Target: a GNAT family acetyltransferase from Saccharopolyspora, possibly a single domain of the protein.

Target sequence: MTITIEPASPDSAPAQRLLQALHTEQIELYGHADPAEAVIAEFTPPHGVFLLAYFEKEPVGCGGIRTFARGVAEVRKMFVRPDQRGSGIGRRILADLEKFAADPELIGAKRIRLETGIRNTSAIGLYDSSGYAAIDSYVPGRTEVNVAREKQIG

Starting nanobody, numbered sequentially along the chain: QVQLVESGGGSVQAGGSLRLSCAASGNVSILKFMGWFRQGPGKEREGVASIYLKYGITYYTDSVKGRFTISQDNAKNTIYLQMNSLKPEDTAMYFCAGMTIINPLPLKPELYDYWGRGTQVTVSS

Co-folded model of the target and the binder:
């Protein structure tokens, strides 16, 4: 009865299933979603890493970390299957992404940032309880639908 | 500085399986990625599968996804390619290679610094 988290390419079959589920959920809840496909190079060393979370052998969650700017990493594509929420999987994925973001062989980031939907109260709660602080929205055209968070890690 | 030695090639019928091994020796700590490449008759060498050794992150060309699995045994400085559901178009000389830089194009043969001599895989109909 174990959750395992491991790096994977975002174009792997389990990653694609989770990314498509994320995309579908965003459309259903918000009427808008980023493209389902992840840019492989963004989540390939040294630029970033993509993670899968498994319960037993079943993929139940994912998340990515990528280079945003010099010294700054960005969390993208956070998703946990609805039937697996509330058990801390998202927090475990985020903690591992922070470790990868700090790795000087990879991103070597001093700060991690993200945007999430303003109505996504569970994600906001996760980031706020993980030491992230509010910052101004930084994706053009999304200030009325997103909020942004940032954490110092080095 | 680094030597790569492939083994496990051979002939099988379509639908069969083979497992390739590549043992690295010498100054192996400089390797960041290792991978499998193949070259069929009259074709250019192409990436098949690659692994980022530090974190075990794997990459595959589209034509082998779901059929081939790259893995590593860090204690033996060895990578493997498990090839299942083999097709005649998989027939090629298979090469092991090592990359000493970290680059987001892990299936590009031009980025690999060390090469094995290759092992032949032949898949008959």
């Amino acid at each position: 009865m174990t959750i395992t988290i491991e790096p994977a390419s975002p174009d792997s079959a389990p990653a694609q299933r989770l990314l498509q589920a994320l995309h579908t959920e965003q459309i259903e809840l918000y009427g808008h979603a980023d493209p389902a496909e992840a840019v492989i190079a963004e989540f390939t060393p040294p630029h970033g890493v993509f993670l899968l979370a498994y319960f037993e052998k079943e993929p139940v969650g994912c998340g990515g970390i990528r280079t945003f700017a010099r010294g700054v990493a960005e969390v993208r594509k956070m998703f946990v299957r609805p039937d697996q929420r509330g058990s801390g999987i998202g927090r475990r994925i985020l903690a591992d992404l922070e470790k990868f973001a700090a790795d000087p062989e990879l991103i070597g980031a001093k700060r991690i940032r993200l945007e999430t939907g303003i109505r996504n109260t569970s994600a906001i709660g996760l980031y706020d309880s993980s030491g992230y602080a509010a910052i101004d929205s930084y994706v053009p055209g999304r200030t009325e639908v997103n909020v942004a968070r940032e954490k110092q890690i080095g | 500085q680094v030597q790569l030695v492939e083994s496990g090639g051979g002939s099988v019928q379509a639908g069969g399986s083979l497992r390739l091994s590549c043992a690295a020796s010498g100054n192996v700590s400089i390797l960041k990625f290792m991978g499998w490449f193949r070259q069929g008759p009259g074709k250019e060498r192409e990436g098949v599968a690659s692994i980022y050794l530090k974190y075990g992150i794997t990459y595959y060309t589209d034509s082998v996804k779901g059929r081939f699995t790259i893995s590593q045994d860090n204690a033996k400085n060895t990578i493997y390619l498990q090839m299942n559901s083999l097709k005649p178009e998989d027939t090629a000389m298979y090469f092991c290679a090592g990359m000493t830089i970290i680059n987001p194009l892990p299936l590009k043969p031009e980025l690999y610094d060390y090469w094995g001599r290759g092992t032949q895989v032949t898949v008959s109909s």

Every structure and every statement about binding here comes from computation rather than experiment.

## Design 1: Y52F+N103D

What happens when the nanobody takes on Y52F+N103D, in CDR2 and CDR3 respectively?

Prediction: Predicted affinity decreases. In the parent sequence, Y52 packs against target P45 and L106 and hydrogen bonds to target E105, while N103 only grazes target T44, P45 and P46. The variant has no reliable modelled pose. Phenylalanine lacks the hydroxyl for that hydrogen bond, and aspartate brings negative charge toward an already acidic site. Either could be responsible, and neither is kept.

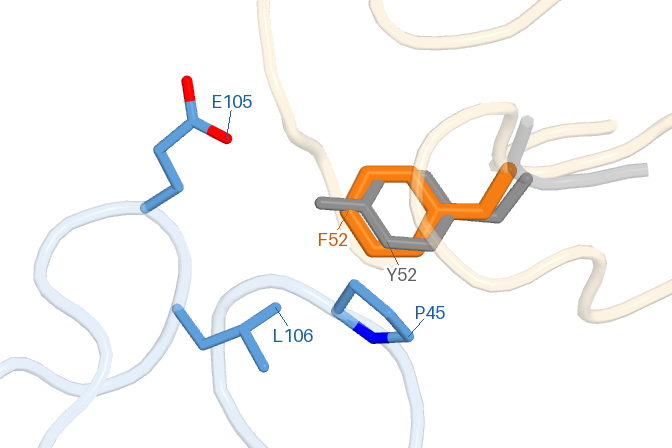
Close-up of Y52F with target P45, E105 and L106, showing the old side chain in gray, the new one in orange and target residues in blue. These views use one predicted model apiece and draw its polar contacts as dashes; some don't hold up in repeat predictions, and the text doesn't count them.

## Design 2: Y55S+Y59L

How does the binder respond to Y55S+Y59L, which replaces two CDR2 tyrosines?

Prediction: Predicted affinity is much lower. Y55 lies against target F100 and L106 and hydrogen bonds to target D103, and Y59 rests on target S9 and T44. The variant cannot be placed with confidence. Losing two broad rings probably removes much of the packing surface, though their separate shares are unknown. The parent sequence stays.

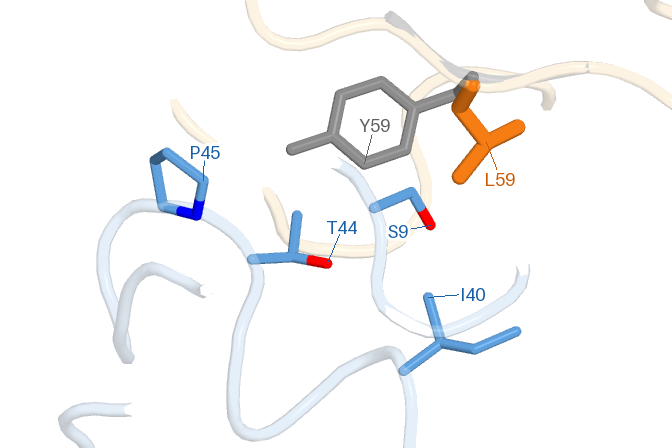
Close-up of Y59L, with the variant laid onto the earlier design's pose, beside target S9, I40, T44 and P45.

## Design 3: F33Y+N103Q

What does F33Y+N103Q, pairing a CDR1 mutation with one in CDR3, do to predicted binding?

Prediction: The variant is a better predicted binder. Binder residue 33 only brushes target P45, both before and after. Q103 lightly touches target P45 and P46, much as N103 does, but no longer target T44. Both mutations are conservative, adding a hydroxyl and a methylene respectively, and these faint contacts do not explain the gain. The pair enters the parent sequence.

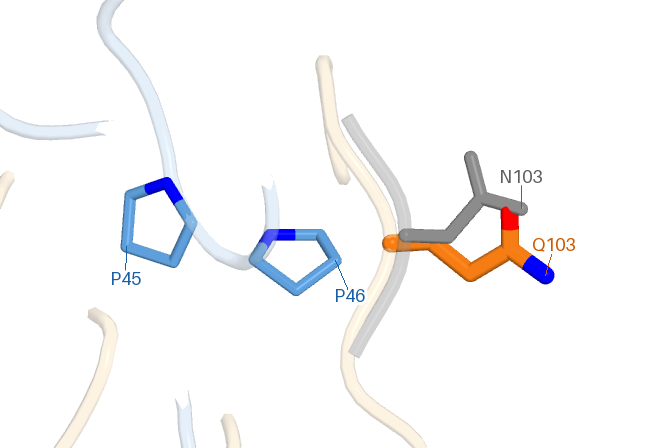
Close-up of N103Q with target P45 and P46.

## Design 4: T100V

Does T100V, which exchanges a hydroxyl for a methyl group in CDR3, alter predicted affinity?

Prediction: The predicted effect is positive. Neither threonine nor valine makes a lasting contact with the target here, and binder I102 even stops packing against target E105. The contacts offer no explanation, although valine might help support the shape of CDR3. T100V is carried forward.

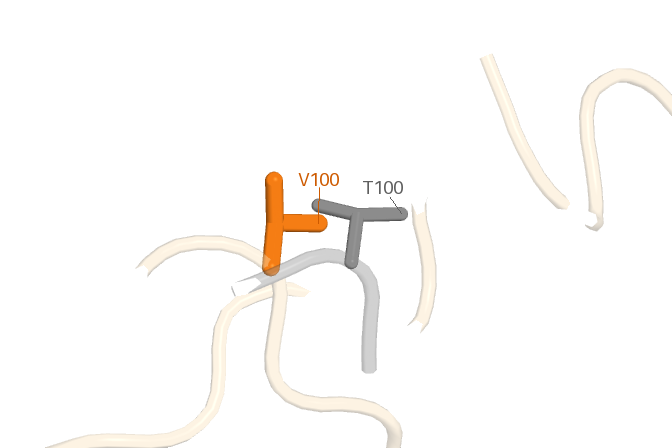
Close-up of T100V, with no target residue near enough to be drawn.

## Design 5: I57T

What follows from I57T in the binder's CDR2?

Prediction: Predicted affinity decreases sharply. I57 fits against target P7, A8 and P45, a nonpolar patch well suited to a branched hydrocarbon side chain. With T57, no dependable pose emerges. Threonine is also branched, but it is shorter and polar, so it probably fills the patch poorly and places a hydroxyl in greasy surroundings. I57 remains.

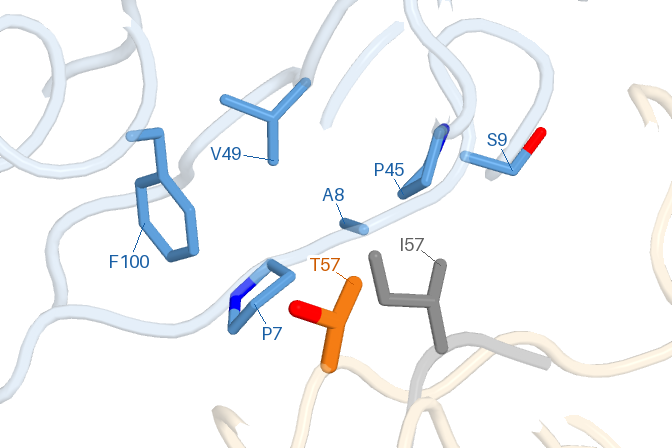
Close-up of I57T with target P7, A8, S9, P45, V49 and F100.

## Design 6: Y59S

How does Y59S, in CDR2, compare with the parent sequence?

Prediction: It is a much poorer predicted binder. Y59 packs against target S9 and T44, whereas S59 holds no consistent contact. Other contacts shift too: binder I57 trades target A8 for V49, binder I102 regains target E105, and binder P104 comes away from target A41 and T44. This suggests that the ring helps seat both CDR2 and CDR3, a job serine is too small to do. The mutation is dropped.

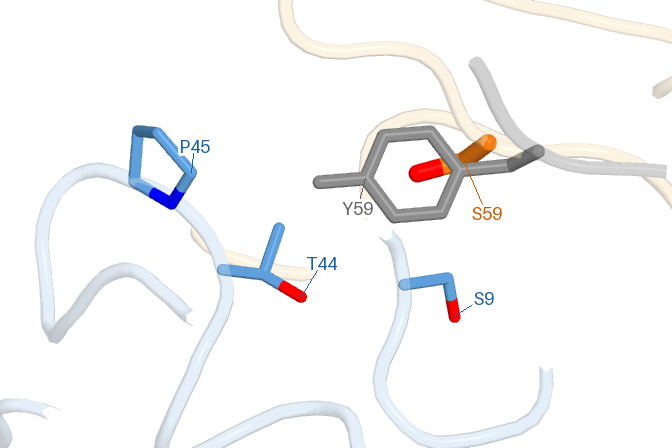
Close-up of Y59S with target S9, T44 and P45.

## Design 7: T58R+I102N

What is the effect of T58R+I102N, in CDR2 and CDR3 respectively?

Prediction: Predicted affinity increases. Binder residue 58 just skims target S9 as either threonine or arginine. I102 packs against target P45 and P46, while the more polar N102 keeps only P46. Target E105 also loses its packing with binder K32 and its hydrogen bond with binder Y52. These losses do not account for the improvement, and neither mutation can be credited alone. Both join the parent sequence.

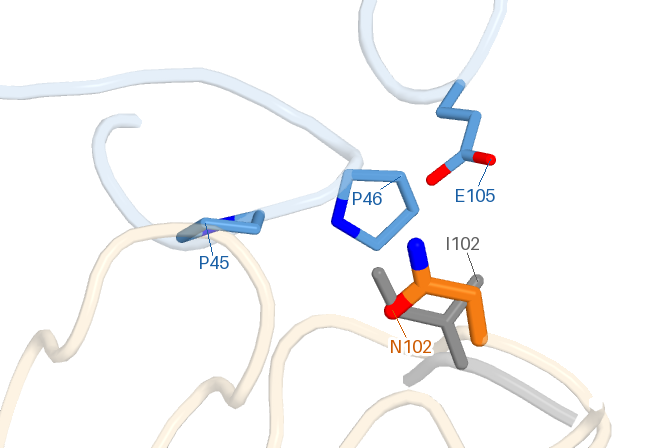
Close-up of I102N with target P45, P46 and E105.

## Design 8: Y33V+N102M

Where does Y33V+N102M, with nonpolar side chains in CDR1 and CDR3, leave predicted affinity?

Prediction: Predicted affinity is lower. In the current parent sequence, Y33 hydrogen bonds to the backbone of target P45, while V33 makes no stable contact. M102 reaches target P45 in addition to the P46 that N102 touches.

The surrounding interface rearranges. Binder Y52 moves from target L106 to T44, binder Y55 picks up target P45, and binder Y59 hydrogen bonds to target T44. Meanwhile, binder P104 leaves target P46 and binder P106 leaves target T44. The new contacts apparently fail to offset the lost ones, though either mutation could drive the shift. Neither is kept.

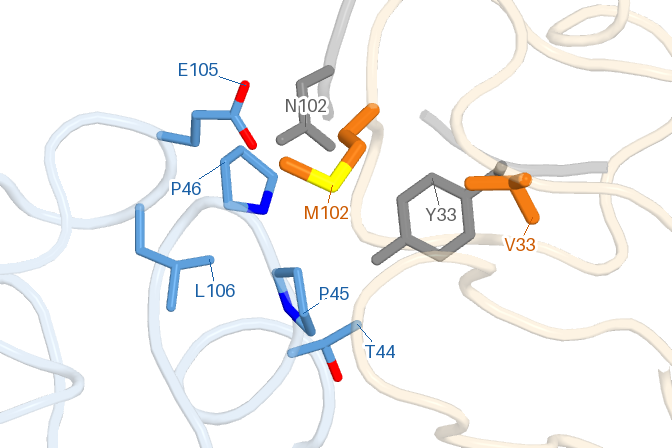
Close-up of N102M and Y33V with target T44, P45, P46, E105 and L106.

## Design 9: Y33F+P104D

How does the binder fare with Y33F+P104D, in CDR1 and CDR3?

Prediction: The predicted effect is strongly negative. Y33 supplies its hydrogen bond to the target P45 backbone, and P104 nestles among target A41, T44, P46 and H47. The variant's position on the target is uncertain. F33 cannot make the hydrogen bond, but the starting nanobody adopts a pose with that same residue. Suspicion therefore leans toward replacing a rigid, well-packed proline with a charged aspartate, although that mutation is not tested alone. The parent sequence is unchanged.

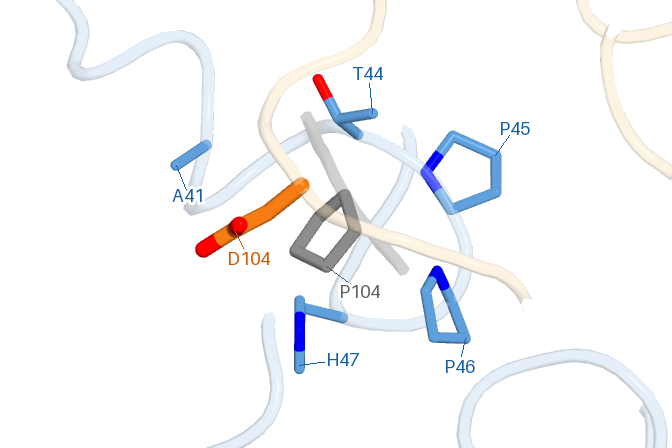
Close-up of P104D with target A41, T44, P45, P46 and H47.

## Design 10: Y55D+N102S

What does the model make of Y55D+N102S, in CDR2 and CDR3?

Prediction: Predicted affinity decreases greatly. Y55 covers target F100 and L106 and hydrogen bonds to target D103, and N102 leans on target P46. The variant finds no convincing pose. Aspartate removes the ring and would set a negative charge near target D103, while serine shortens the side chain facing target P46. The result resembles design 2, which also replaces Y55, but both designs carry a second mutation. This pair is discarded.

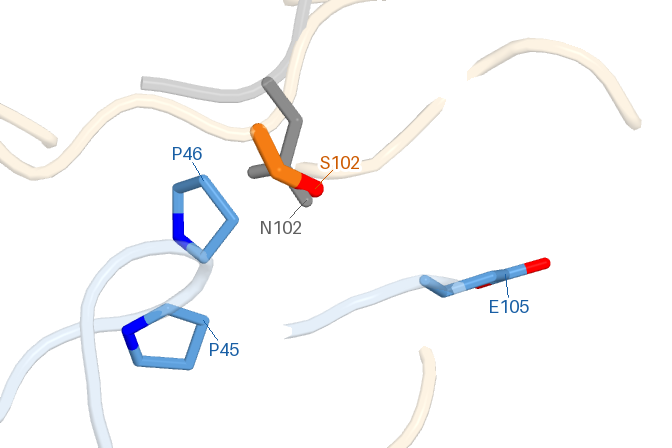
Close-up of N102S, with the variant laid onto the earlier design's pose, beside target P45, P46 and E105.

## Design 11: Y33S

What does Y33S do as a single mutation in CDR1?

Prediction: Predicted affinity is far lower. The hydrogen bond from Y33 to the target P45 backbone disappears, and S33 has no lasting target contact. Binder N102 slides from target P46 to P45, and binder L105 meets target I40. Binder Y52 loses target L106, and binder P104 loses target T44. Serine has a hydroxyl but probably lacks the reach to use it and the bulk to support its neighbors. Y33 stays.

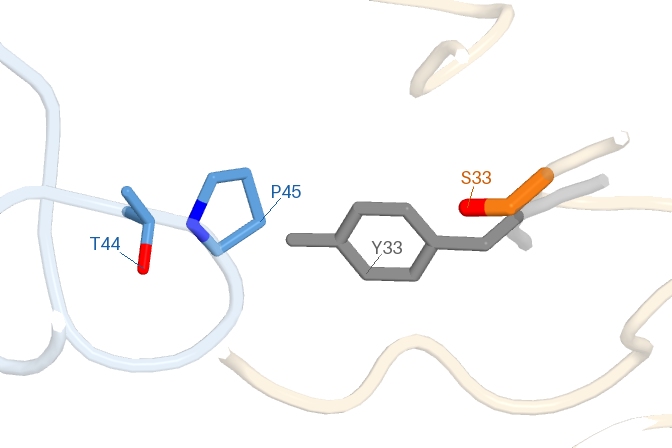
Close-up of Y33S with target T44 and P45.

## Design 12: R58E

What comes of R58E, a charge reversal in CDR2?

Prediction: Predicted affinity is essentially unchanged. Arginine and glutamate each make only glancing contact with target S9. The side chain probably faces mostly solvent, where its charge matters little. This hints, without proving it, that I102N is the more influential mutation in design 7. The parent sequence keeps R58.

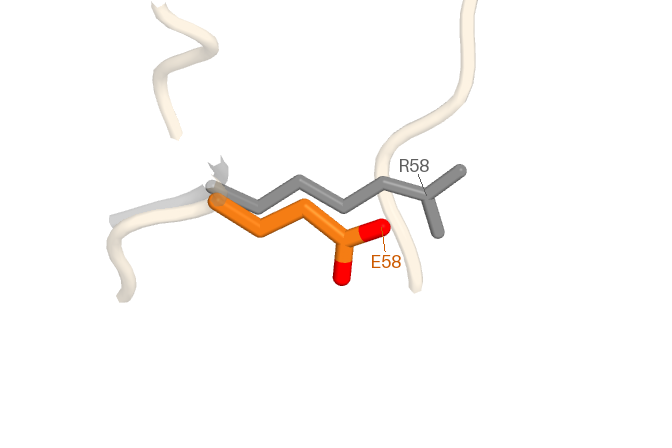
Close-up of R58E, with no target residue near enough to be drawn.

## Design 13: L105Y

How does L105Y, in the binder's CDR3, affect predicted binding?

Prediction: Predicted affinity is higher. L105 hardly reaches target A41, whereas Y105 packs against it. Alanine's small side chain on this target helix plausibly leaves room for a flat ring, turning a marginal touch into a useful contact. L105Y becomes part of the parent sequence.

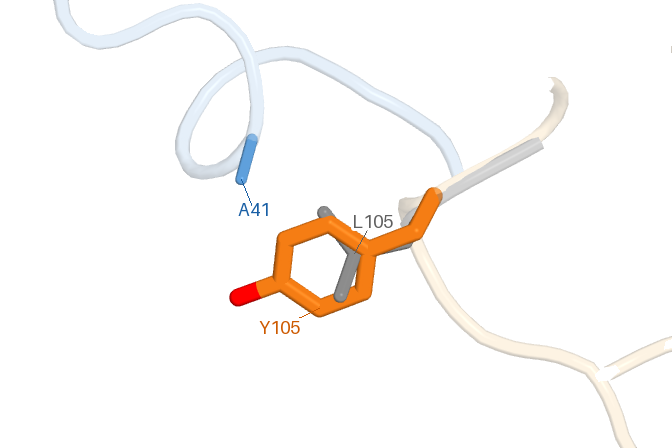
Close-up of L105Y with target A41.

## Design 14: Y52F+I57L

What results from two conservative CDR2 mutations, Y52F+I57L?

Prediction: The variant is a far poorer predicted binder. F52 packs against target P45 and L106 just as Y52 does. L57 retains target P7 and P45 but loses the A8 contact made by I57. Binder K54 also gives up its salt bridge with target E105 and merely packs against it. Leucine's different branching may disturb the fit of CDR2, but Y52F appears in the unfavorable design 1 too, so the hydroxyl may also matter. Neither mutation is adopted.

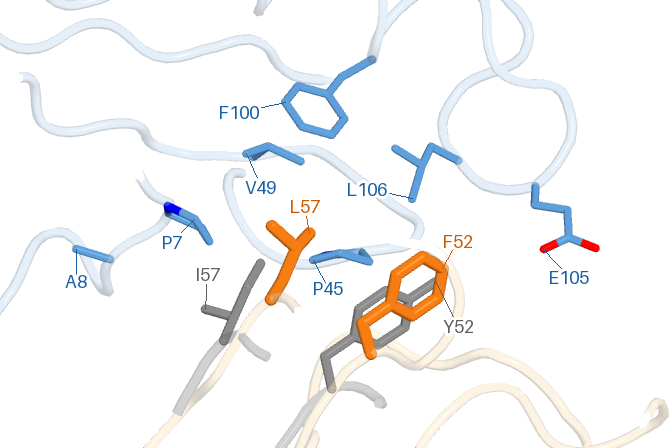
Close-up of I57L and Y52F with target P7, A8, P45, V49, F100, E105 and L106.

## Design 15: Y52K

What happens when Y52K puts a positive charge into CDR2?

Prediction: Predicted affinity decreases steeply. Y52 lies against target P45 and L106, and with K52 no trustworthy pose is found. Although target E105 is nearby, a flexible, charged lysine is probably a poor substitute for a ring against these nonpolar residues. Y52 is retained.

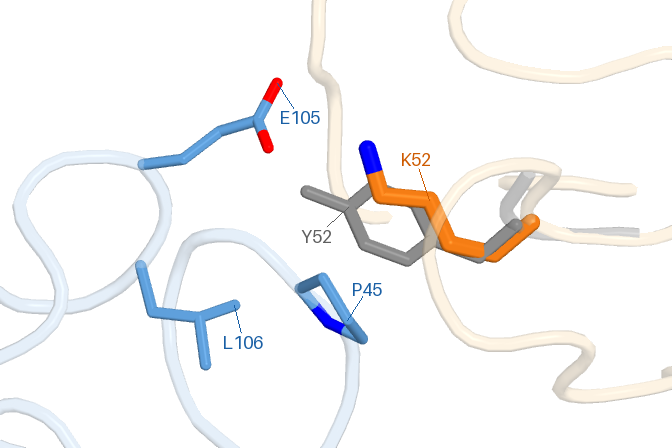
Close-up of Y52K with target P45, E105 and L106.

## What the predictions favor

The best design overall is design 13, which carries F33Y+T58R+T100V+I102N+N103Q+L105Y. Its predicted affinity is far higher than that of the starting nanobody, and its interface is modelled with confidence.

Final sequence: QVQLVESGGGSVQAGGSLRLSCAASGNVSILKYMGWFRQGPGKEREGVASIYLKYGIRYYTDSVKGRFTISQDNAKNTIYLQMNSLKPEDTAMYFCAGMVINQPYPLKPELYDYWGRGTQVTVSS

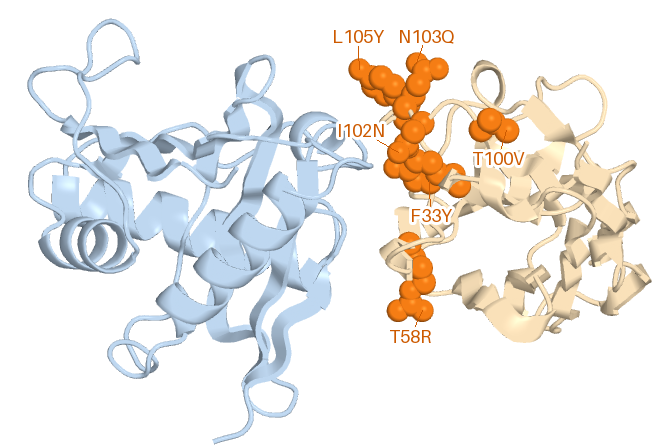
The whole final complex, with the target in pale blue, the binder in pale orange and side chains that differ from the start as orange spheres.

The predictions favor keeping the CDR2 packing core: binder Y52 on target P45 and L106, Y55 on target F100 and L106, I57 on target P7, A8 and P45, and Y59 on target S9 and T44. In CDR1, they favor a tyrosine at 33, long enough to hydrogen bond to the target P45 backbone.

In CDR3, the favored arrangement sets binder N102 against target P46, the two prolines P104 and P106 against target T44, and an aromatic Y105 against target A41. Binder P104 also reaches target A41, P46 and H47. Valine is preferred to threonine at binder position 100, despite making no steady contact.

Lysines complement the target's acidic residues: binder K32 pairs with target E105, K54 with target D103 and E105, and framework K65 with target D11, though none is tested by mutation. Binder position 58 accepts either charge. The predictions argue against shrinking the interface tyrosines, replacing I57 even with a similar residue, or putting charge at packing positions such as binder 52, 55 and 104, with the evidence for the last two coming only from paired mutations.